# Fitting an antibody to a lipocalin-like β-sheet

An exposed β-sheet poses an awkward chemical problem: hydrophobic side chains lie among polar and charged ones, and covering one kind can strip water from the other. Here an antibody Fv faced such a surface on a lipocalin-like domain-containing protein from Mucilaginibacter. All structures and outcomes were computed predictions, and real binding may differ.

Target: MKTILKIILLPISLWTACTSNKTTGFTPGTYVNHAESTYSVADDTLKISADYQITRRTTYHRTNGQPKHLTKHFTGVWDENKQVLTLTQTGTVLLFRPAEKTLLLGNSIYRKIN

Starting Fv: VH: QVHLVQSGAEVKEPGSSVTVSCKASGGHVEIDQISWVRQAPGQGLEWMGGITLITGKTTSAQRFQGRVTFTADESTTTVYMDLSSLRSDDTAVYYCARRNERQDPHHPFSDSYVLDSWGQGTLVTVSS VL: EIVMTQSPATLSLSSGERATLSCRASRSIEEYLAWYQQKPGQAPRLLIYDASRRATGFSARFAGSGSGTEFTLTISSLQSEDSAIYYCQQGYENLLLTFGQGTKVEIK

This is the structural model for those sequences.
């Protein structure tokens, strides 16, 4: 009885646990957005830690201009039901879409890269 | 582009309440803040407060505390401003406007906390 | 609360002149200043953001400058369609916005 339950339950439990953890563990990671026009290029990176600290690194330059870099740090408060991270310094809302592997910041879509 | 469409003009008695609606469409307005700004006849702009649609979190200017309530219906992307205990000096055009909550990708050194899209305005007249 | 003070209250100029509008913040707001144009019977329009960035749809005749506590909007070669009230607005304190009282620009 114990041996049969151990063998049968162990594979099923592992598969179920792996599937359900995708949504819970999605938010930490690195998210990128690239934007360009005839006048400029911008690369933006949001690095989100497991304790919801956020580092935003932006690289921007005009066509034929030198690159500029900006780094900003934020603290986030997570809402699991709404899938949002609210930056306490600004009130900015990041909406997470795990199925698409993205987050939204305003009209900008950031793709998760790791 | 974000578009904001407001409810029609209202005529109210002193001591009553008014609710002005603002329906947002276009873009991802649900994660931005919708602010309310009023303008009495011949006067300047007065920020009243705002609400973030998806979270329901609100801010109110101190002078309106206790009289203004902001609510949101996420399913219709509509926000509501309720102003109570109306007085004749509450006669104004009431605007909703989107507060930009992100940096512009083409100007990444900005924290753009601006009202970049405005509703058409709702005249509320409080008879004396 | 950050208080925004505009001057002058009214600016009456001839067509083709340079208009200079001032906005002062009660404490530093870095570069987080916006300017709005409002014509009679219309909602305000965003004109300048981040002190010096011109919004889409406005002529290069409009230029914003300043940082910290002192800001300027300049209209080079004033035209009749520029007759409006101009408001500055601080966005430095997140979730709290304040406007200046406005500067009316009119053509003599």

H: and L: mark the antibody's heavy and light chains, and unprefixed residues belong to the target. Numbering is sequential along each chain. The parent sequence means the best design so far.

## Trial 1: H:Gln103Val, H:His106Leu

With these CDR-H3 mutations, predicted binding held steady. H:Leu106 lay against Ala35 and Glu36 where histidine had met Ser37, while H:Val103 gave up a marginal contact with Arg56. This looked like an even trade, and neither was kept.

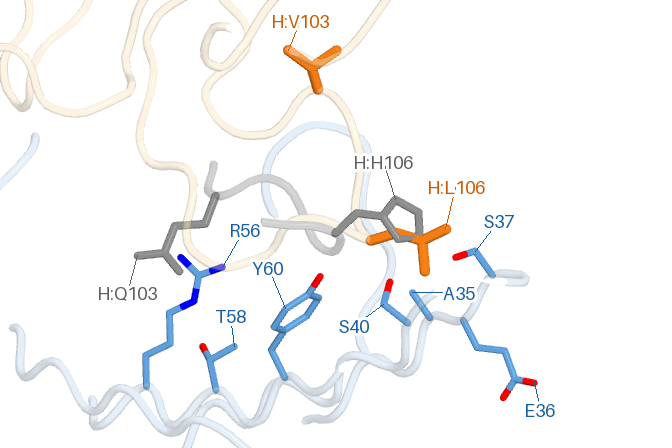
H:His106Leu and H:Gln103Val near Ala35, Glu36, Ser37 and Arg56, with old side chains gray, new ones orange and target residues blue. Each close-up shows one of several predicted models, with close polar atoms joined by dashes; the discussion ignores those that don't recur across predictions.

## Trial 2: H:Asp32His, H:Glu101Leu, H:His106Leu

Predicted affinity improved, and all three entered the parent sequence. H:His32 in CDR-H1 and H:Leu101 in CDR-H3 settled against Gly106, whereas both acids had only grazed the target. Glycine leaves backbone exposed, which plausibly suited neutral side chains better than carboxylates. Position H:106 shifted from Ser37 to Ser40, and a salt bridge from L:Glu31 to Arg62 appeared as one from H:Asp111 to Lys72 disappeared.

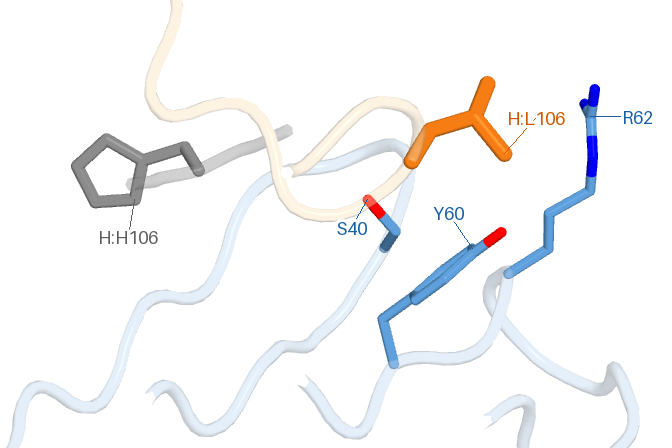
H:His106Leu near Ser40, Tyr60 and Arg62, with the old binder overlaid on the new pose.

## Trial 3: H:His28Leu, H:Ile31Trp, H:Pro108Lys

Compared with the parent sequence, this variant showed a large loss of predicted affinity and was discarded. Previously, H:His28 had contacted Leu104, H:Ile31 the hydrophobic patch of Val93, Leu95 and Leu104, and H:Pro108 Thr58, Tyr60 and Leu70. The variant could not be placed reliably, so crowding by tryptophan or burial of lysine's charge remained guesses.

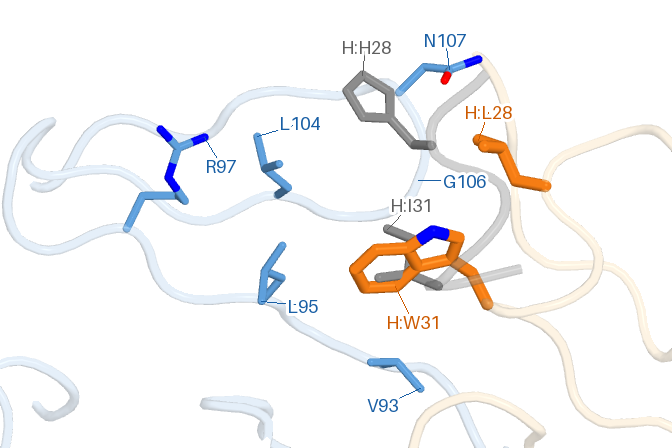
H:Ile31Trp and H:His28Leu with Val93, Leu95 and Leu104.

## Trial 4: H:Lys57Phe, H:Gln103Val

The computed outcome was an improvement in binding, and both were kept. In CDR-H2, lysine had skimmed Thr86, whereas H:Phe57 covered Thr90 and Gly91, a surface accessible to a flat ring. H:Val103 lost glutamine's hydrogen bond to Arg56 and contact with Leu105. Phenylalanine seemed the likelier contributor, though it was not tested alone.

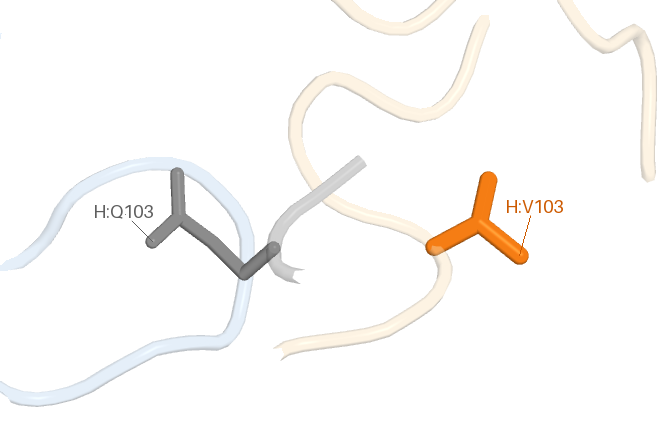
H:Gln103Val, with the old binder overlaid on the new pose and no target residue close enough to draw.

## Trial 5: H:Glu30Tyr, H:Leu101Gly

This variant was expected to fall short of the parent sequence in binding and was dropped. Neither residue at H:30 engaged the target consistently. Glycine at H:101 removed leucine's packing against Gly106 and may also have loosened CDR-H3.

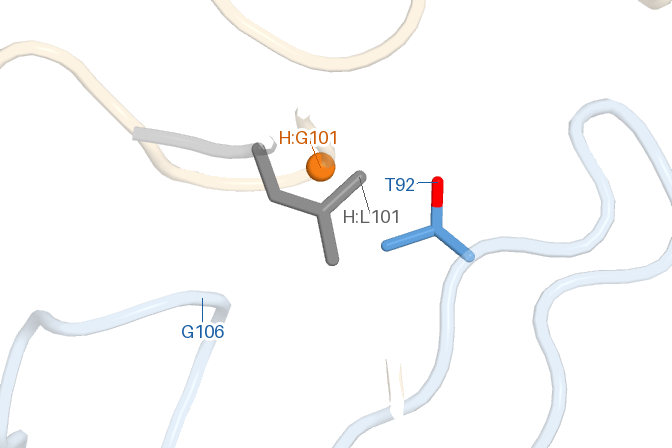
H:Leu101Gly near Thr92 and Gly106.

## Trial 6: H:Arg99Leu, H:Arg102Ile, L:Asn94Val

Introducing these gave tighter predicted binding, and all were carried forward. H:Arg102 had hydrogen-bonded to Asn33 and Tyr110 but sat near the similarly charged Arg56. Isoleucine only brushed Asn107, and H:Asp111 now formed a salt bridge with Arg56, so better electrostatics may have outweighed the lost bonds. In CDR-L3, L:Val94 gained contact with Thr90, while H:99 had no stable contact before or after.

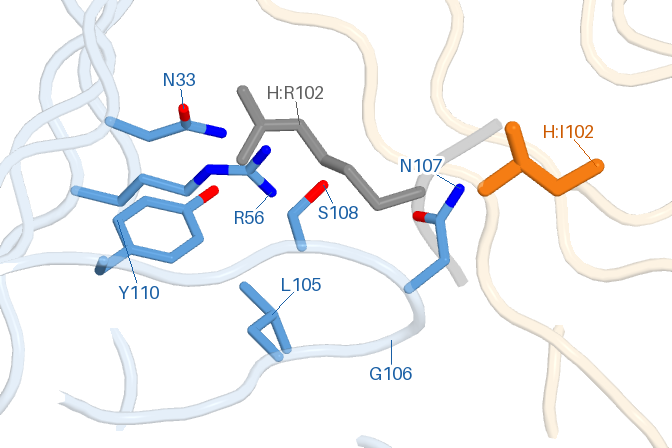
H:Arg102Ile near Asn33, Arg56, Asn107 and Tyr110.

## Trial 7: H:His28Leu, H:Thr52Ile, H:Thr55Ser

Modelled affinity was reduced, so the parent sequence stood. H:Ile52 fitted against Gly91 and Val93 more closely than threonine had. However, H:Leu28 loosened the contact with Leu104, and H:Ser55 lost faint contacts with Val84 and Val93. Those losses may have outweighed the gain.

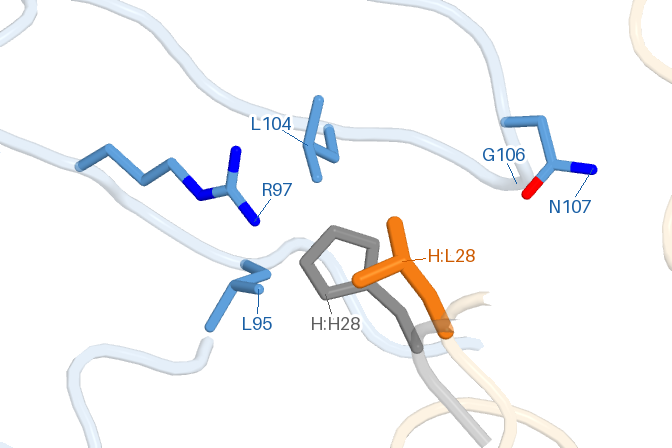
H:His28Leu near Arg97, Leu104 and Asn107.

## Trial 8: H:Asp104Asn, L:Leu95Lys

Relative to the parent sequence, this pair lost predicted affinity and was set aside. L:Lys95 preserved the Thr90 contact and added a hydrogen bond to the Gln89 backbone, perhaps too little to repay desolvating its charge. Neither residue at H:104 held the target, but neighbouring H:Pro105 lost Asn33, suggesting a loop shift.

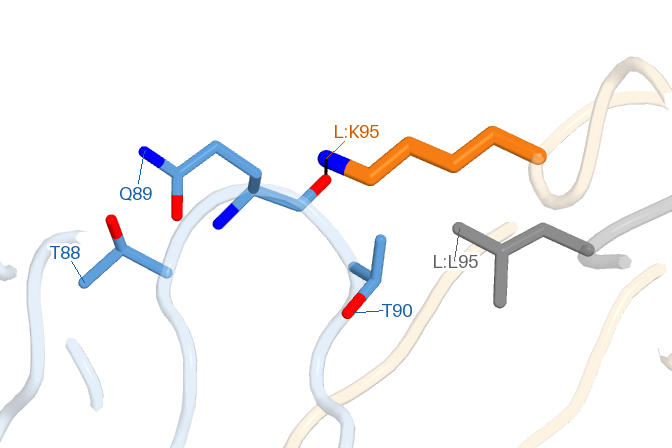
L:Leu95Lys beside Thr88, Gln89 and Thr90.

## Trial 9: H:Pro105Asp, H:Asp111Gly, H:Tyr113Phe

The result was a decline in predicted binding, and none was retained. Proline's packing against Asn33, Ala35 and Asp44 vanished, as did the salt bridge from H:Asp111 to Arg56. H:Phe113 touched Thr90 but lacked tyrosine's hydrogen bond to Thr92. Any of these CDR-H3 losses could have mattered.

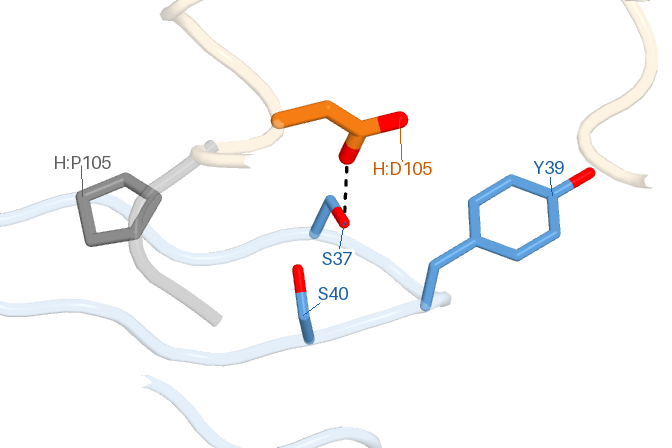
H:Pro105Asp near Ser37, Tyr39 and Ser40, with the old binder overlaid on the new pose.

## Trial 10: H:Thr55Ser, H:Leu115Phe

The variant was expected to bind about as well as the parent sequence, which stayed in place. Serine again shed only glancing contacts with Val84 and Val93, and neither residue at H:115 in CDR-H3 engaged the target. Both positions appeared peripheral.

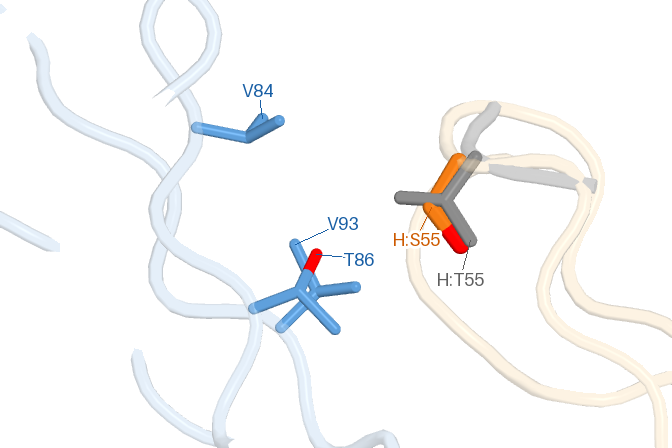
H:Thr55Ser near Val84, Thr86 and Val93.

## Trial 11: H:Val103Leu, H:Pro105Val, L:Leu95Tyr

These mutations gave much looser predicted binding and were rejected. H:Val103 had made backbone hydrogen bonds to Asn107 and Ser108; leucine kept only the latter while reaching Leu105 and Tyr110. H:Val105 retained Ala35 but lost Asn33 and Asp44. L:Tyr95 added hydrogen bonds to the Thr90 and Gly91 backbone. These mixed changes did not explain so large a drop, though losing proline's rigidity may have contributed.

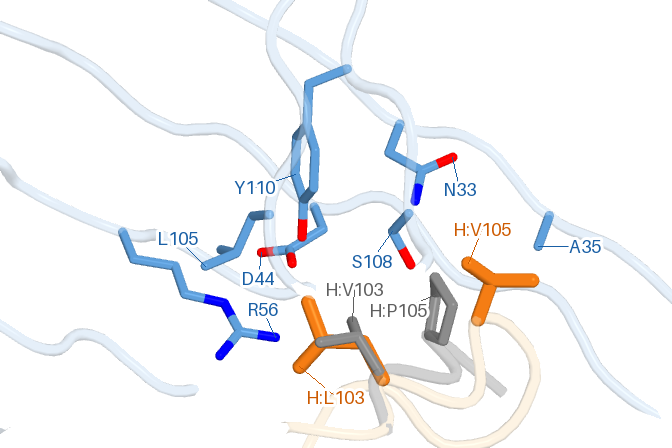
H:Val103Leu and H:Pro105Val near Asn33, Ala35, Asp44, Ser108 and Tyr110.

## Trial 12: H:Thr52Ile, H:Thr58Lys

Computed affinity was essentially unchanged, and neither CDR-H2 mutation was adopted. H:Ile52 firmed up a slight contact with Val93, while H:Lys58 just reached Ile8 where threonine had no stable partner. The extra contact apparently offered little.

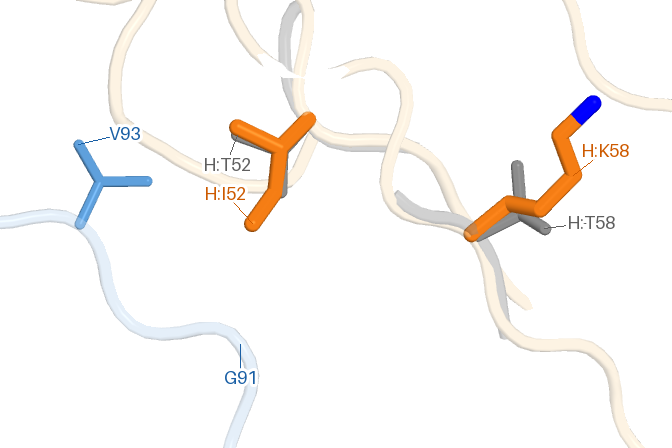
H:Thr52Ile and H:Thr58Lys with Gly91 and Val93, the old binder overlaid on the new pose.

## Trial 13: H:His28Leu, H:Pro108Gly

Against the parent sequence, this pair gained predicted affinity and was kept. Both positions actually loosened their contacts, H:28 with Leu104 and H:108 with Thr58 and Tyr60. However, H:Phe109 gained Asn33 and Ala42, and H:Leu101 regained Gly106. Glycine's backbone freedom may have let the adjacent ring settle onto the sheet. H:His28Leu had also appeared in two poorer variants, but its own effect was never isolated.

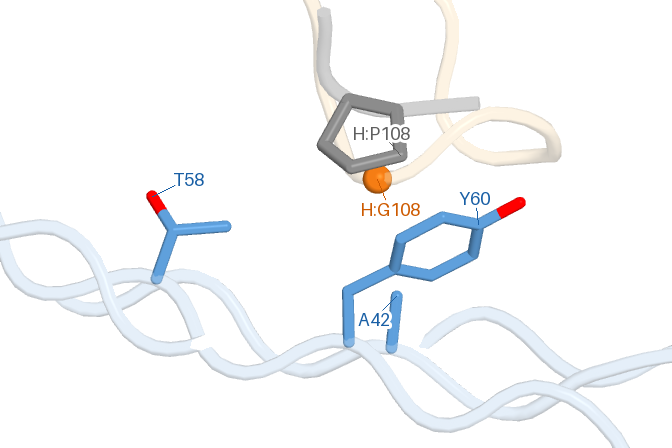
H:Pro108Gly near Ala42, Thr58 and Tyr60.

## Trial 14: H:Thr52Ile, H:Asp104Asn, L:Leu95Lys

The modelled outcome was a decline in binding, leaving the parent sequence intact. H:Ile52 again met Val93, L:Lys95 stayed on Thr90, and H:104 still lacked a partner. Although some contacts returned elsewhere, H:Phe109 lost Asn33, Ala42 and Asp43. As in trial 8, which shared two mutations, an indirect disturbance of CDR-H3 seemed plausible.

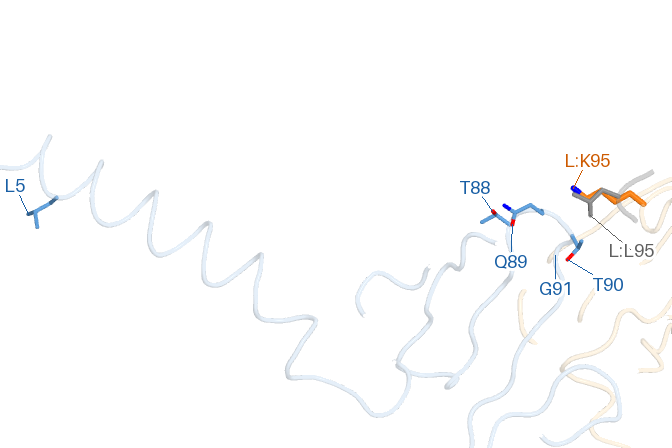
L:Leu95Lys near Gln89, Thr90 and Gly91.

## The resulting design and what the target wants

Trial 13 gave the best design, predicted to bind far better than the start and with a confidently modelled interface. It combined the mutations of trials 2, 4, 6 and 13.

Final Fv: VH: QVHLVQSGAEVKEPGSSVTVSCKASGGLVEIHQISWVRQAPGQGLEWMGGITLITGFTTSAQRFQGRVTFTADESTTTVYMDLSSLRSDDTAVYYCARLNLIVDPLHGFSDSYVLDSWGQGTLVTVSS VL: EIVMTQSPATLSLSSGERATLSCRASRSIEEYLAWYQQKPGQAPRLLIYDASRRATGFSARFAGSGSGTEFTLTISSLQSEDSAIYYCQQGYEVLLLTFGQGTKVEIK

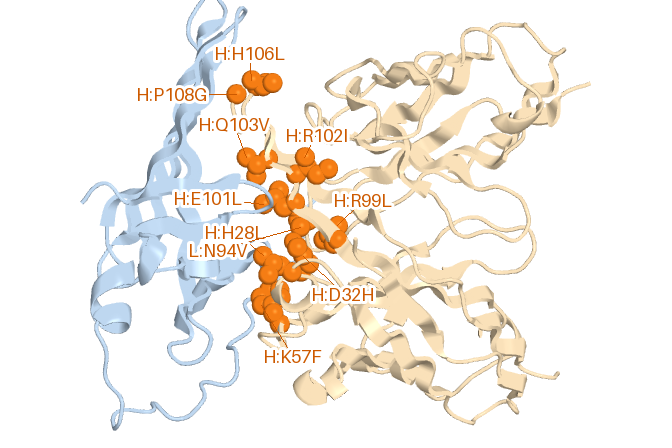
The final complex, with the target pale blue, the binder pale orange and mutated side chains as orange spheres.

The predictions favored an interface centred on CDR-H3. Aromatic H:Phe109 covered the sheet around Asn33, Ala42 and Thr58, with flexible H:Gly108 beside it, while aliphatic H:Leu101 and H:Val103 met the stretch from Leu105 to Ser108. An acid at H:111 paired with Arg56, and tyrosine at H:113 hydrogen-bonded to Thr92.

Around this core, the favored side chains were mostly hydrophobic: H:Ile31 on Val93, H:Phe57 on Gly91, and L:Val94 and L:Leu95 on Thr90. H:Ile54 and framework H:Glu74 held Lys82.

The predictions argued against positive charge near Arg56, acids facing Gly106, glycine at H:101, replacing H:Pro105, and pairing H:Asn104 with L:Lys95 or H:Trp31 with H:Lys108. These cautions were inferred from combined mutations, and added hydrogen bonds alone were a poor guide to predicted affinity.